# Side-chain replacements in a nanobody against a stress-response A/B barrel protein

The target was a stress-response A/B barrel domain-containing protein from Bacillota, possibly a single domain of it. The site was a largely helical surface bordered by loops and a strand.

Target sequence: MIRHVVMWKFRPGTEAEQNRFFEGLRGLQGVIPQLLRCEVAVNVGKGNYDAVLVSDFASLQDLETYKNDPRHKAVSALCKSIREDRVAVDYEF

Starting nanobody: QVQLVESGGGVVQPGRSLRLSCAASGSTSDIEVMGWYRQAPGKQRELVASIVIALSYPNYADSVKGRFTISRDNSKNTMYLQMNSLKPEDTAVYYCYAIAKDGYSPDSDAYVKYWGQGTQVTVSS

Structure prediction before any mutation:
């Protein structure tokens, strides 16, 4: 299985758009079959990043299929419009 | 590749309106976000407005909410910024921008920003 972990920094003053983005990501679970687990959380500490996604897929091919789904692309475009930084790690477990 | 051409800038009195246009050409099907930044002399570029294409979802800087409206004409690949109740602090060069999928990258999340050349808006007596 593959775990996809993403962290973002967002432009200050975009809290409403951030929440819409998080709701959009959560709303893909049960809709896009390849998305097996989706957890989105806001950083409560003093860390460098504002939020994290942890998501699970059966394979790297399934992750790529999910990324190219039009419903995911629409949610991702909202993130691109408000984010200042993004880091990601994909690992096998 | 995407090319962006702005028009509609000018000199206006406070309280008046202007409408900026941004025509997009080239690989326009790859565009995911369009919007406007502005830069006043001696300041950094700041977001004014943007729209996420697939969602038709607009986003505005606090300083322009209620006065500016972003819109699109899909048939002409053209984006507009209607600027009402203009103030001297709105004086800046306004840049159209777009975020497009990077078709040359193997990373499916990769994107490229494109910028227009800018159009001057001056609000003064």
């Amino acid at each position: 299985m593959i775990r996809h972990v993403v962290m973002w920094k967002f432009r200050p003053g975009t809290e409403a758009e951030q929440n819409r983005f998080f709701e959009g990501l959560r709303g893909l679970q049960g809709v896009i079959p390849q998305l097996l687990r989706c957890e989105v959380a806001v950083n409560v500490g003093k860390g460098n990043y504002d939020a994290v996604l942890v998501s699970d897929f059966a394979s790297l091919q399934d992750l790529e299929t999910y990324k190219n789904d039009p419903r995911h692309k629409a949610v991702s475009a909202l993130c691109k419009s408000i984010r200042e930084d993004r880091v990601a790690v994909d690992y096998e477990f | 590749q995407v090319q962006l051409v702005e028009s509609g800038g000018g000199v206006v009195q406070p309280g008046r309106s202007l409408r900026l246009s941004c025509a997009a050409s080239g690989s326009t099907s790859d565009i995911e976000v369009m919007g406007w930044y502005r830069q006043a002399p001696g300041k950094q570029r700041e977001l004014v407005a943007s729209i996420v294409i697939a969602l038709s979802y607009p986003n505005y800087a606090d300083s322009v909410k209620g006065r500016f409206t972003i819109s699109r004409d899909n048939s002409k690949n053209t984006m507009y910024l209607q600027m009402n109740s203009l103030k001297p602090e709105d004086t800046a060069v306004y840049y159209c921008y777009a975020i497009a999928k990077d078709g040359y990258s193997p990373d499916s999340d990769a994107y490229v920003k494109y910028w227009g050349q800018g159009t001057q808006v001056t609000v003064s007596s």

All structures and binding outcomes here came from computational prediction, and none was measured experimentally. Residues were numbered sequentially along each chain, without an antibody numbering scheme. Each mutant was built on the best design so far and compared with it, and every replacement was in the binder.

## 1. I99V

The predicted effect of I99V on binding was strongly negative. In CDR3, I99 had rested against target K80 and S81, but with valine the complex could not be placed reliably. The shorter side chain may have left this spot underfilled. Isoleucine was retained.

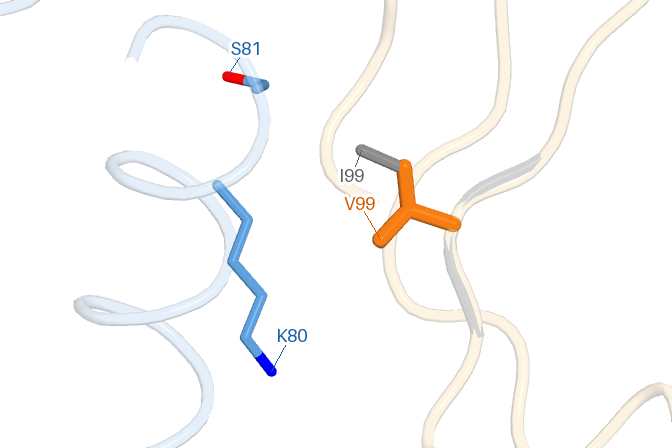
I99V overlaid on the earlier pose near target K80 and S81, with the old side chain gray, the new one orange and target residues blue. Dashes in these pictures mark polar contacts in a single prediction; the description keeps to bonds found in a majority of the models.

## 2. N59Q/A110E

Relative to the starting design, N59Q/A110E was predicted to strengthen the association. CDR2 position 59 still lay against target E17, and the longer glutamine added hydrogen bonds to target R11 and S81. In CDR3, A110 had made no lasting contact, and E110 only grazed target K80.

Binder L55 also gained contact with target L78, and binder Y111 with target R83, while binder Y57 lost its hydrogen bond to target R20. Glutamine's reach was a plausible cause of the gain, but neither replacement was tested alone. Both were carried forward.

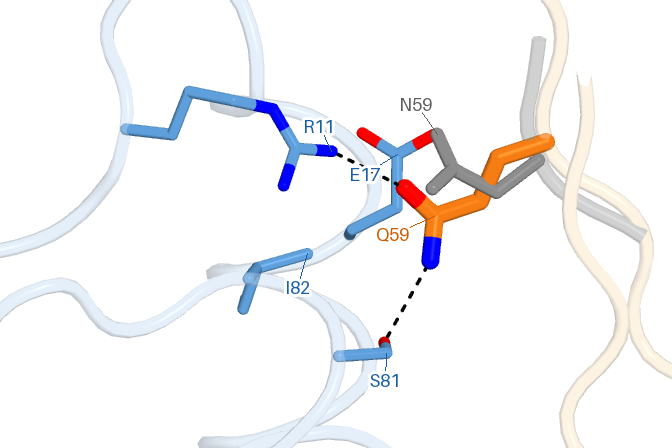
N59Q with target R11, E17, S81 and I82.

## 3. L55T/D107I

With L55T/D107I, predicted affinity fell sharply. L55 in CDR2 had covered target A74 and L78, and D107 in CDR3 had brushed target K67. The mutant had no dependable binding orientation, so the loss of hydrophobic cover could not be separated from the loss of charge. It was discarded.

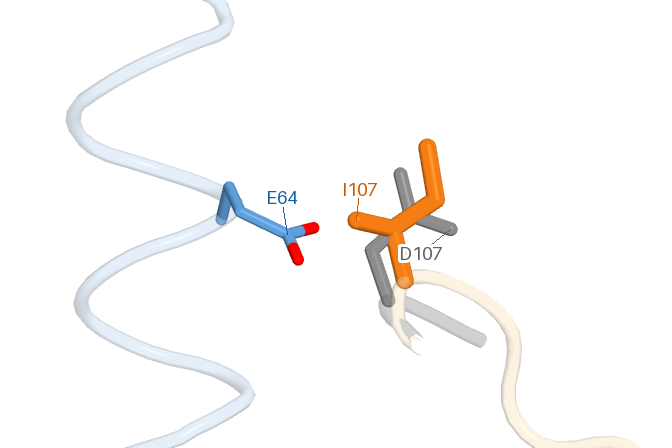
D107I overlaid on the earlier pose, with target E64.

## 4. L55F/Y111E

L55F/Y111E had a large negative effect on predicted binding. F55 still met target A74 but no longer L78. In CDR3, E111 stayed against target K80 and traded tyrosine's packing on target R83 for a salt bridge. Binder S108 gained a hydrogen bond to the target's K67 backbone. The polar gains apparently did not offset poorer packing at one or both positions, and neither replacement was kept.

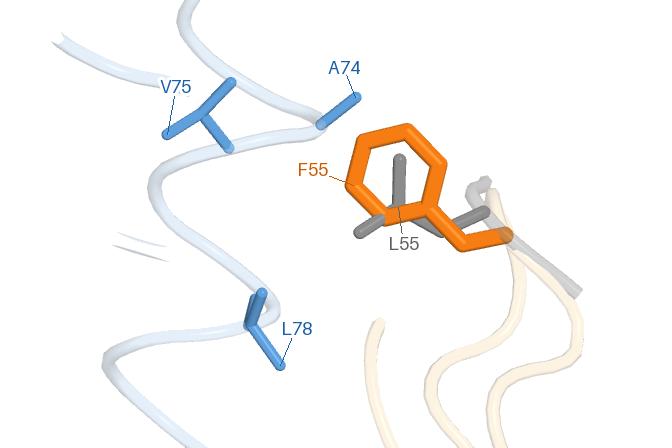
L55F with target A74, V75 and L78.

## 5. K101E

Compared with the best design so far, K101E strengthened the modelled association. K101 in CDR3 had placed a positive charge near target K73, whereas glutamate formed a salt bridge with it. Binder S108 also gained the hydrogen bond to the target's K67 backbone. Turning repulsion into attraction probably explained the gain, and K101E was carried forward.

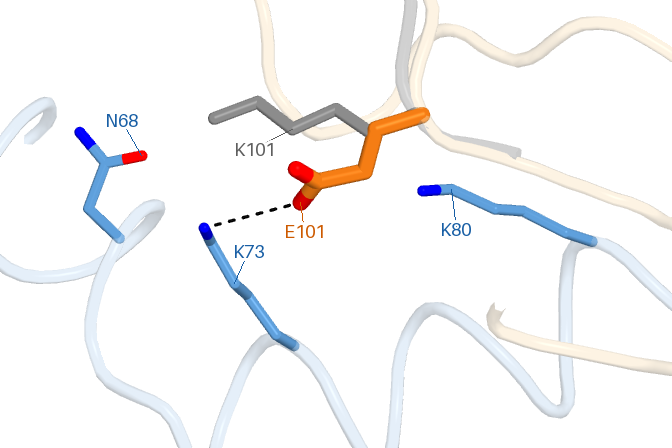
K101E with target N68, K73 and K80.

## 6. Y104G

Where Y104G was made, predicted affinity was essentially preserved. Neither residue at this CDR3 position made lasting contact with the target, which suggested that the ring contributed little. With no gain, tyrosine stayed.

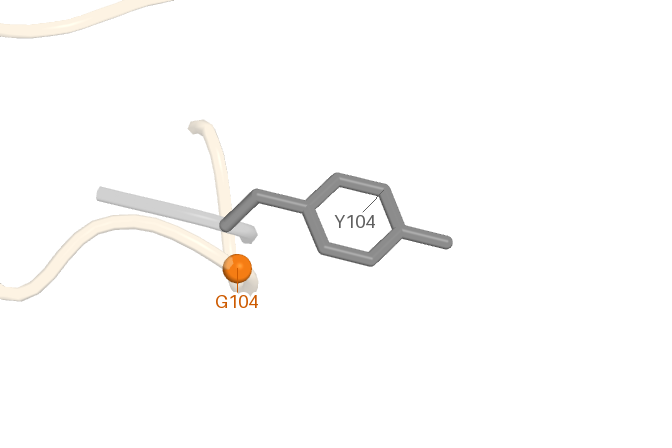
Y104G, with no target residue close enough to draw.

## 7. E32Y

The computed effect of E32Y on binding was strongly negative. In CDR1, E32 had lain against target A77 and K80 and formed a salt bridge with the lysine. Tyrosine kept the packing but lost the bridge, and binder S108 lost its bond to target K67. The charge seemed to matter here, so glutamate remained.

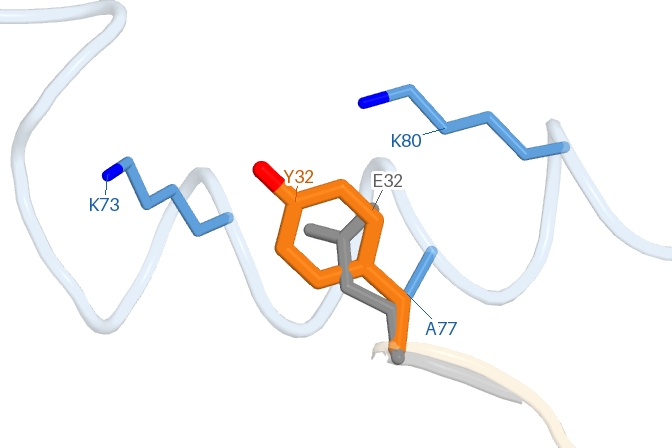
E32Y with target K73, A77 and K80.

## 8. A54G

Against the best design so far, A54G greatly weakened the predicted association. The methyl group of A54 in CDR2 had touched target A74, and glycine made no stable contact. The bond from binder S108 to target K67 also disappeared. Glycine may have both opened a gap and loosened the loop. Alanine was retained.

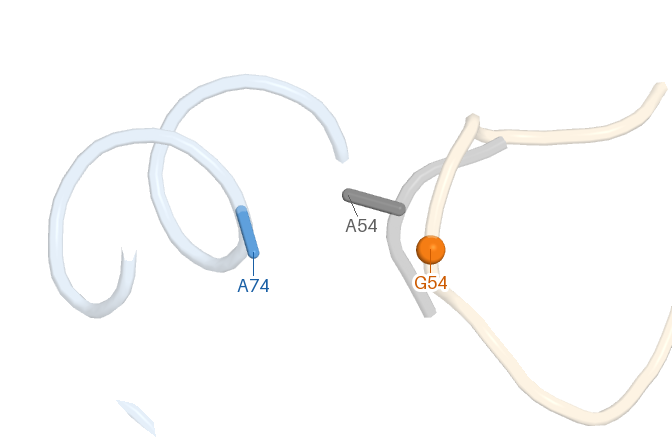
A54G with target A74.

## 9. I99W/E110G

With I99W/E110G, expected affinity dropped steeply. I99 had sat against target K80, while E110 had only skimmed target K80, R83 and R86. The mutant could not be positioned with confidence. Added bulk at 99 or lost charge and rigidity at 110 could have been responsible, and both replacements were dropped.

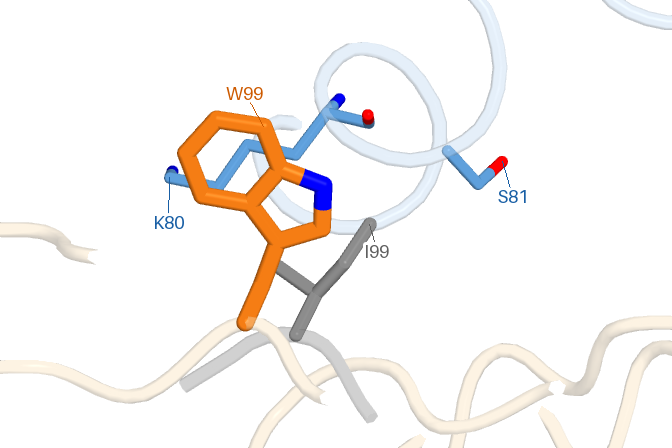
I99W with target K80 and S81.

## 10. D109I

The effect of D109I on predicted binding was negative. D109 in CDR3 had formed salt bridges with target K67 and R86 and a hydrogen bond to target S76. Isoleucine lay against K67 and R86 and kept a backbone hydrogen bond to target R83, but lost the polar side-chain interactions. Binder D107 settled against K67, while binder S108 lost its bond there. This basic pocket appeared to prefer a carboxylate, and aspartate stayed.

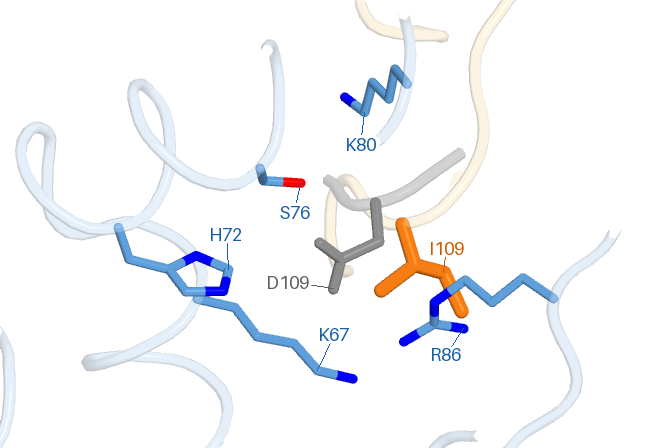
D109I with target K67, H72, S76, K80 and R86.

## 11. Y111F

Relative to the best design so far, Y111F did not appreciably alter the predicted association. Phenylalanine lay against target K80 and R83 as tyrosine had, so the hydroxyl seemed dispensable. The replacement was not carried forward.

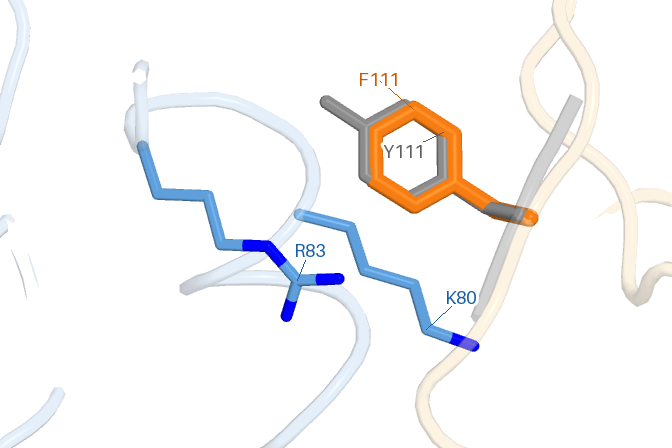
Y111F with target K80 and R83.

## 12. Y57T/Y111T

Where Y57T/Y111T was made, modelled affinity fell a long way. Y57 in CDR2 had spanned target E17, R20 and L78, whereas threonine only brushed R20. T111 kept target K80 but lost R83, and binder S108 lost its hydrogen bonds to target K67 and K80. Threonine was probably too small to stand in for a ring at one or both positions. Both tyrosines were retained.

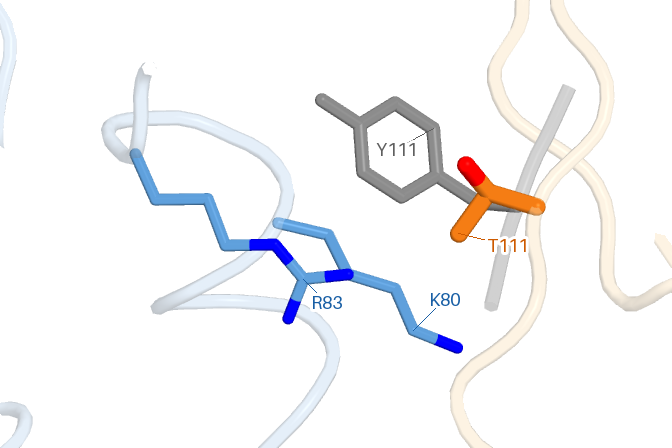
Y111T with target K80 and R83.

## 13. I99W

On its own, I99W had a strongly negative predicted effect on binding. Isoleucine's contact with target K80 gave way to a complex with no reliable arrangement, so tryptophan alone could account for the outcome of mutant 9. Taken with I99V, this suggested a close fit that suited neither a smaller nor a much larger side chain. Isoleucine stayed.

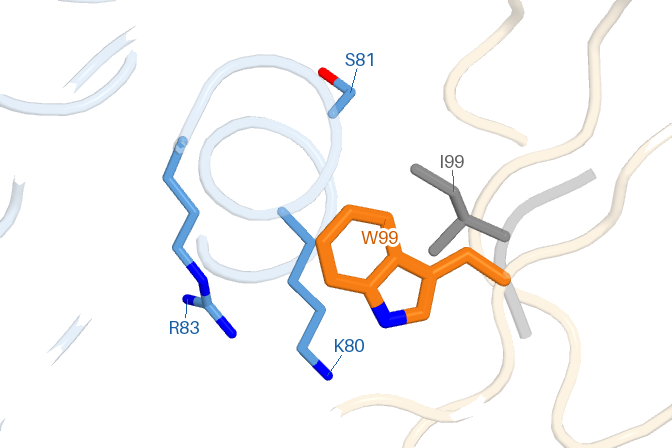
I99W with target K80, S81 and R83.

## 14. V33Y

Compared with the best design so far, V33Y was predicted to weaken the association greatly. V33 in CDR1 had nestled against target A77 and S81, and the mutant yielded no trustworthy placement. A ring was probably too bulky so close to the helix. Valine remained.

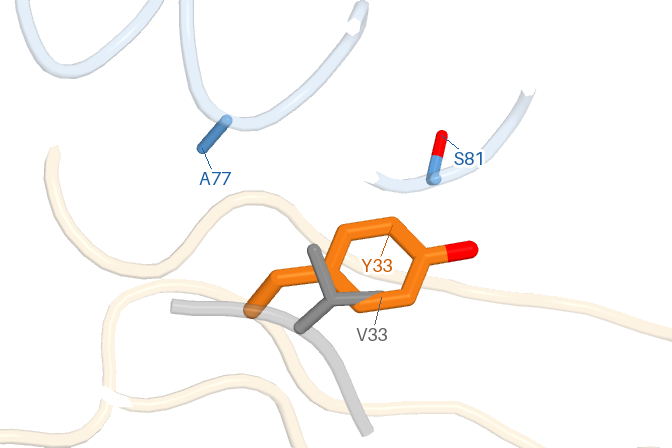
V33Y with target A77 and S81.

## 15. L55N/Y111L

With L55N/Y111L, predicted affinity slipped. Asparagine gave up leucine's contacts with target A74 and L78, while L111 still met target K80 and R83. Binder E32 lost contact with target A77, and binder S108 lost its hydrogen bonds to target K67 and K80. The contacts pointed to position 55, although the replacements were not separated. Neither was kept.

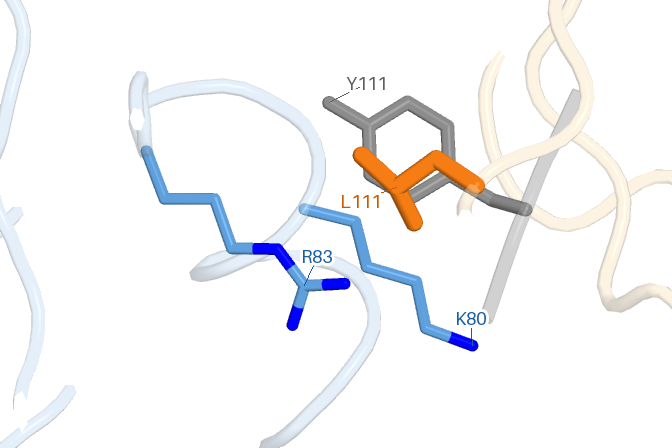
Y111L with target K80 and R83.

## 16. S108P

The predicted effect of S108P on binding was positive. In CDR3, proline gave up serine's hydrogen bond to the target's K67 backbone but lay against target K67, N68 and K73. Its own backbone still hydrogen-bonded to target K80. Broader packing, and perhaps a stiffer loop, seemed to outweigh the lost bond. S108P was carried forward.

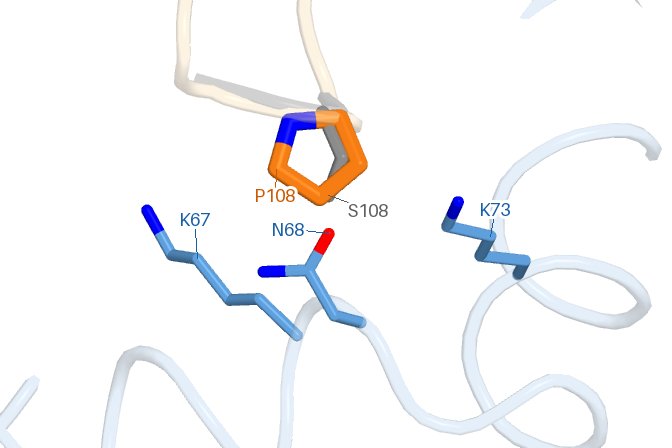
S108P with target K67, N68 and K73.

## 17. Y104G

Relative to the best design so far, now containing P108, Y104G left the computed association about the same. Position 104 again had no persistent target contact with either residue, and tyrosine was retained.

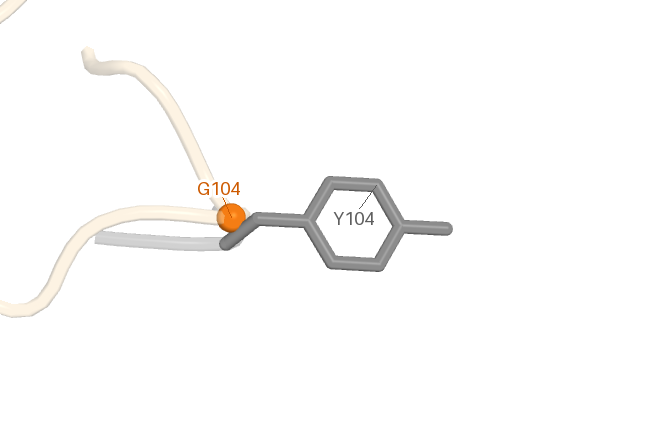
Y104G, with no target residue within drawing distance.

## The best design and what the target favored

The best design was mutant 16, carrying N59Q/K101E/S108P/A110E. Its interface was modelled with confidence, and it was predicted to bind far better than the starting nanobody.

Final sequence: QVQLVESGGGVVQPGRSLRLSCAASGSTSDIEVMGWYRQAPGKQRELVASIVIALSYPQYADSVKGRFTISRDNSKNTMYLQMNSLKPEDTAVYYCYAIAEDGYSPDPDEYVKYWGQGTQVTVSS

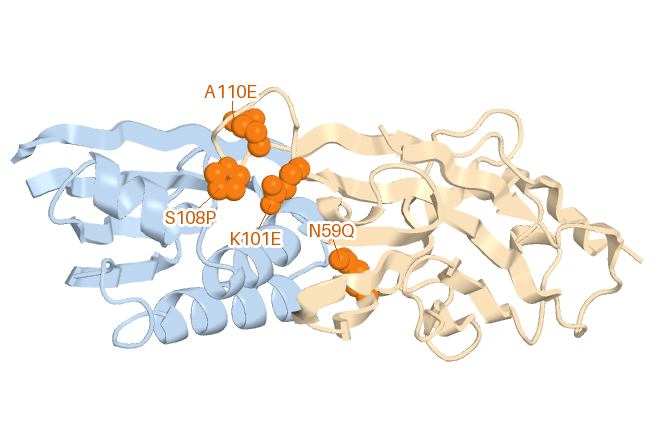
The whole final complex, with the target pale blue, the binder pale orange and side chains that differ from the start as orange spheres.

The predictions favored acidic binder residues facing the target's basic ones: E32 opposite K80, E101 opposite K73, and D109 between K67 and R86. Binder D107 also formed a salt bridge with target K67 in the final model, though its contribution was never isolated.

Along the helix bearing target A74, A77, L78 and S81, they favored closely fitting nonpolar side chains. Single replacements supported binder V33, A54 and I99, the last resting on target K80. Binder L55 was changed only in double mutants, all predicted to bind less well, and the contacting V52 was untested.

Around this core, the models favored proline at binder position 108 and accepted either tyrosine or phenylalanine at 111. Paired replacements gave less direct support to an aromatic at 57 and to a glutamine at 59 that reached target R11 and S81. Position 104 appeared to contribute little.

The predictions argued against a positive charge beside target K73, removing the acids at binder positions 32 or 109, large rings at 33 or 99, and trimming the side chains at 54 or 99.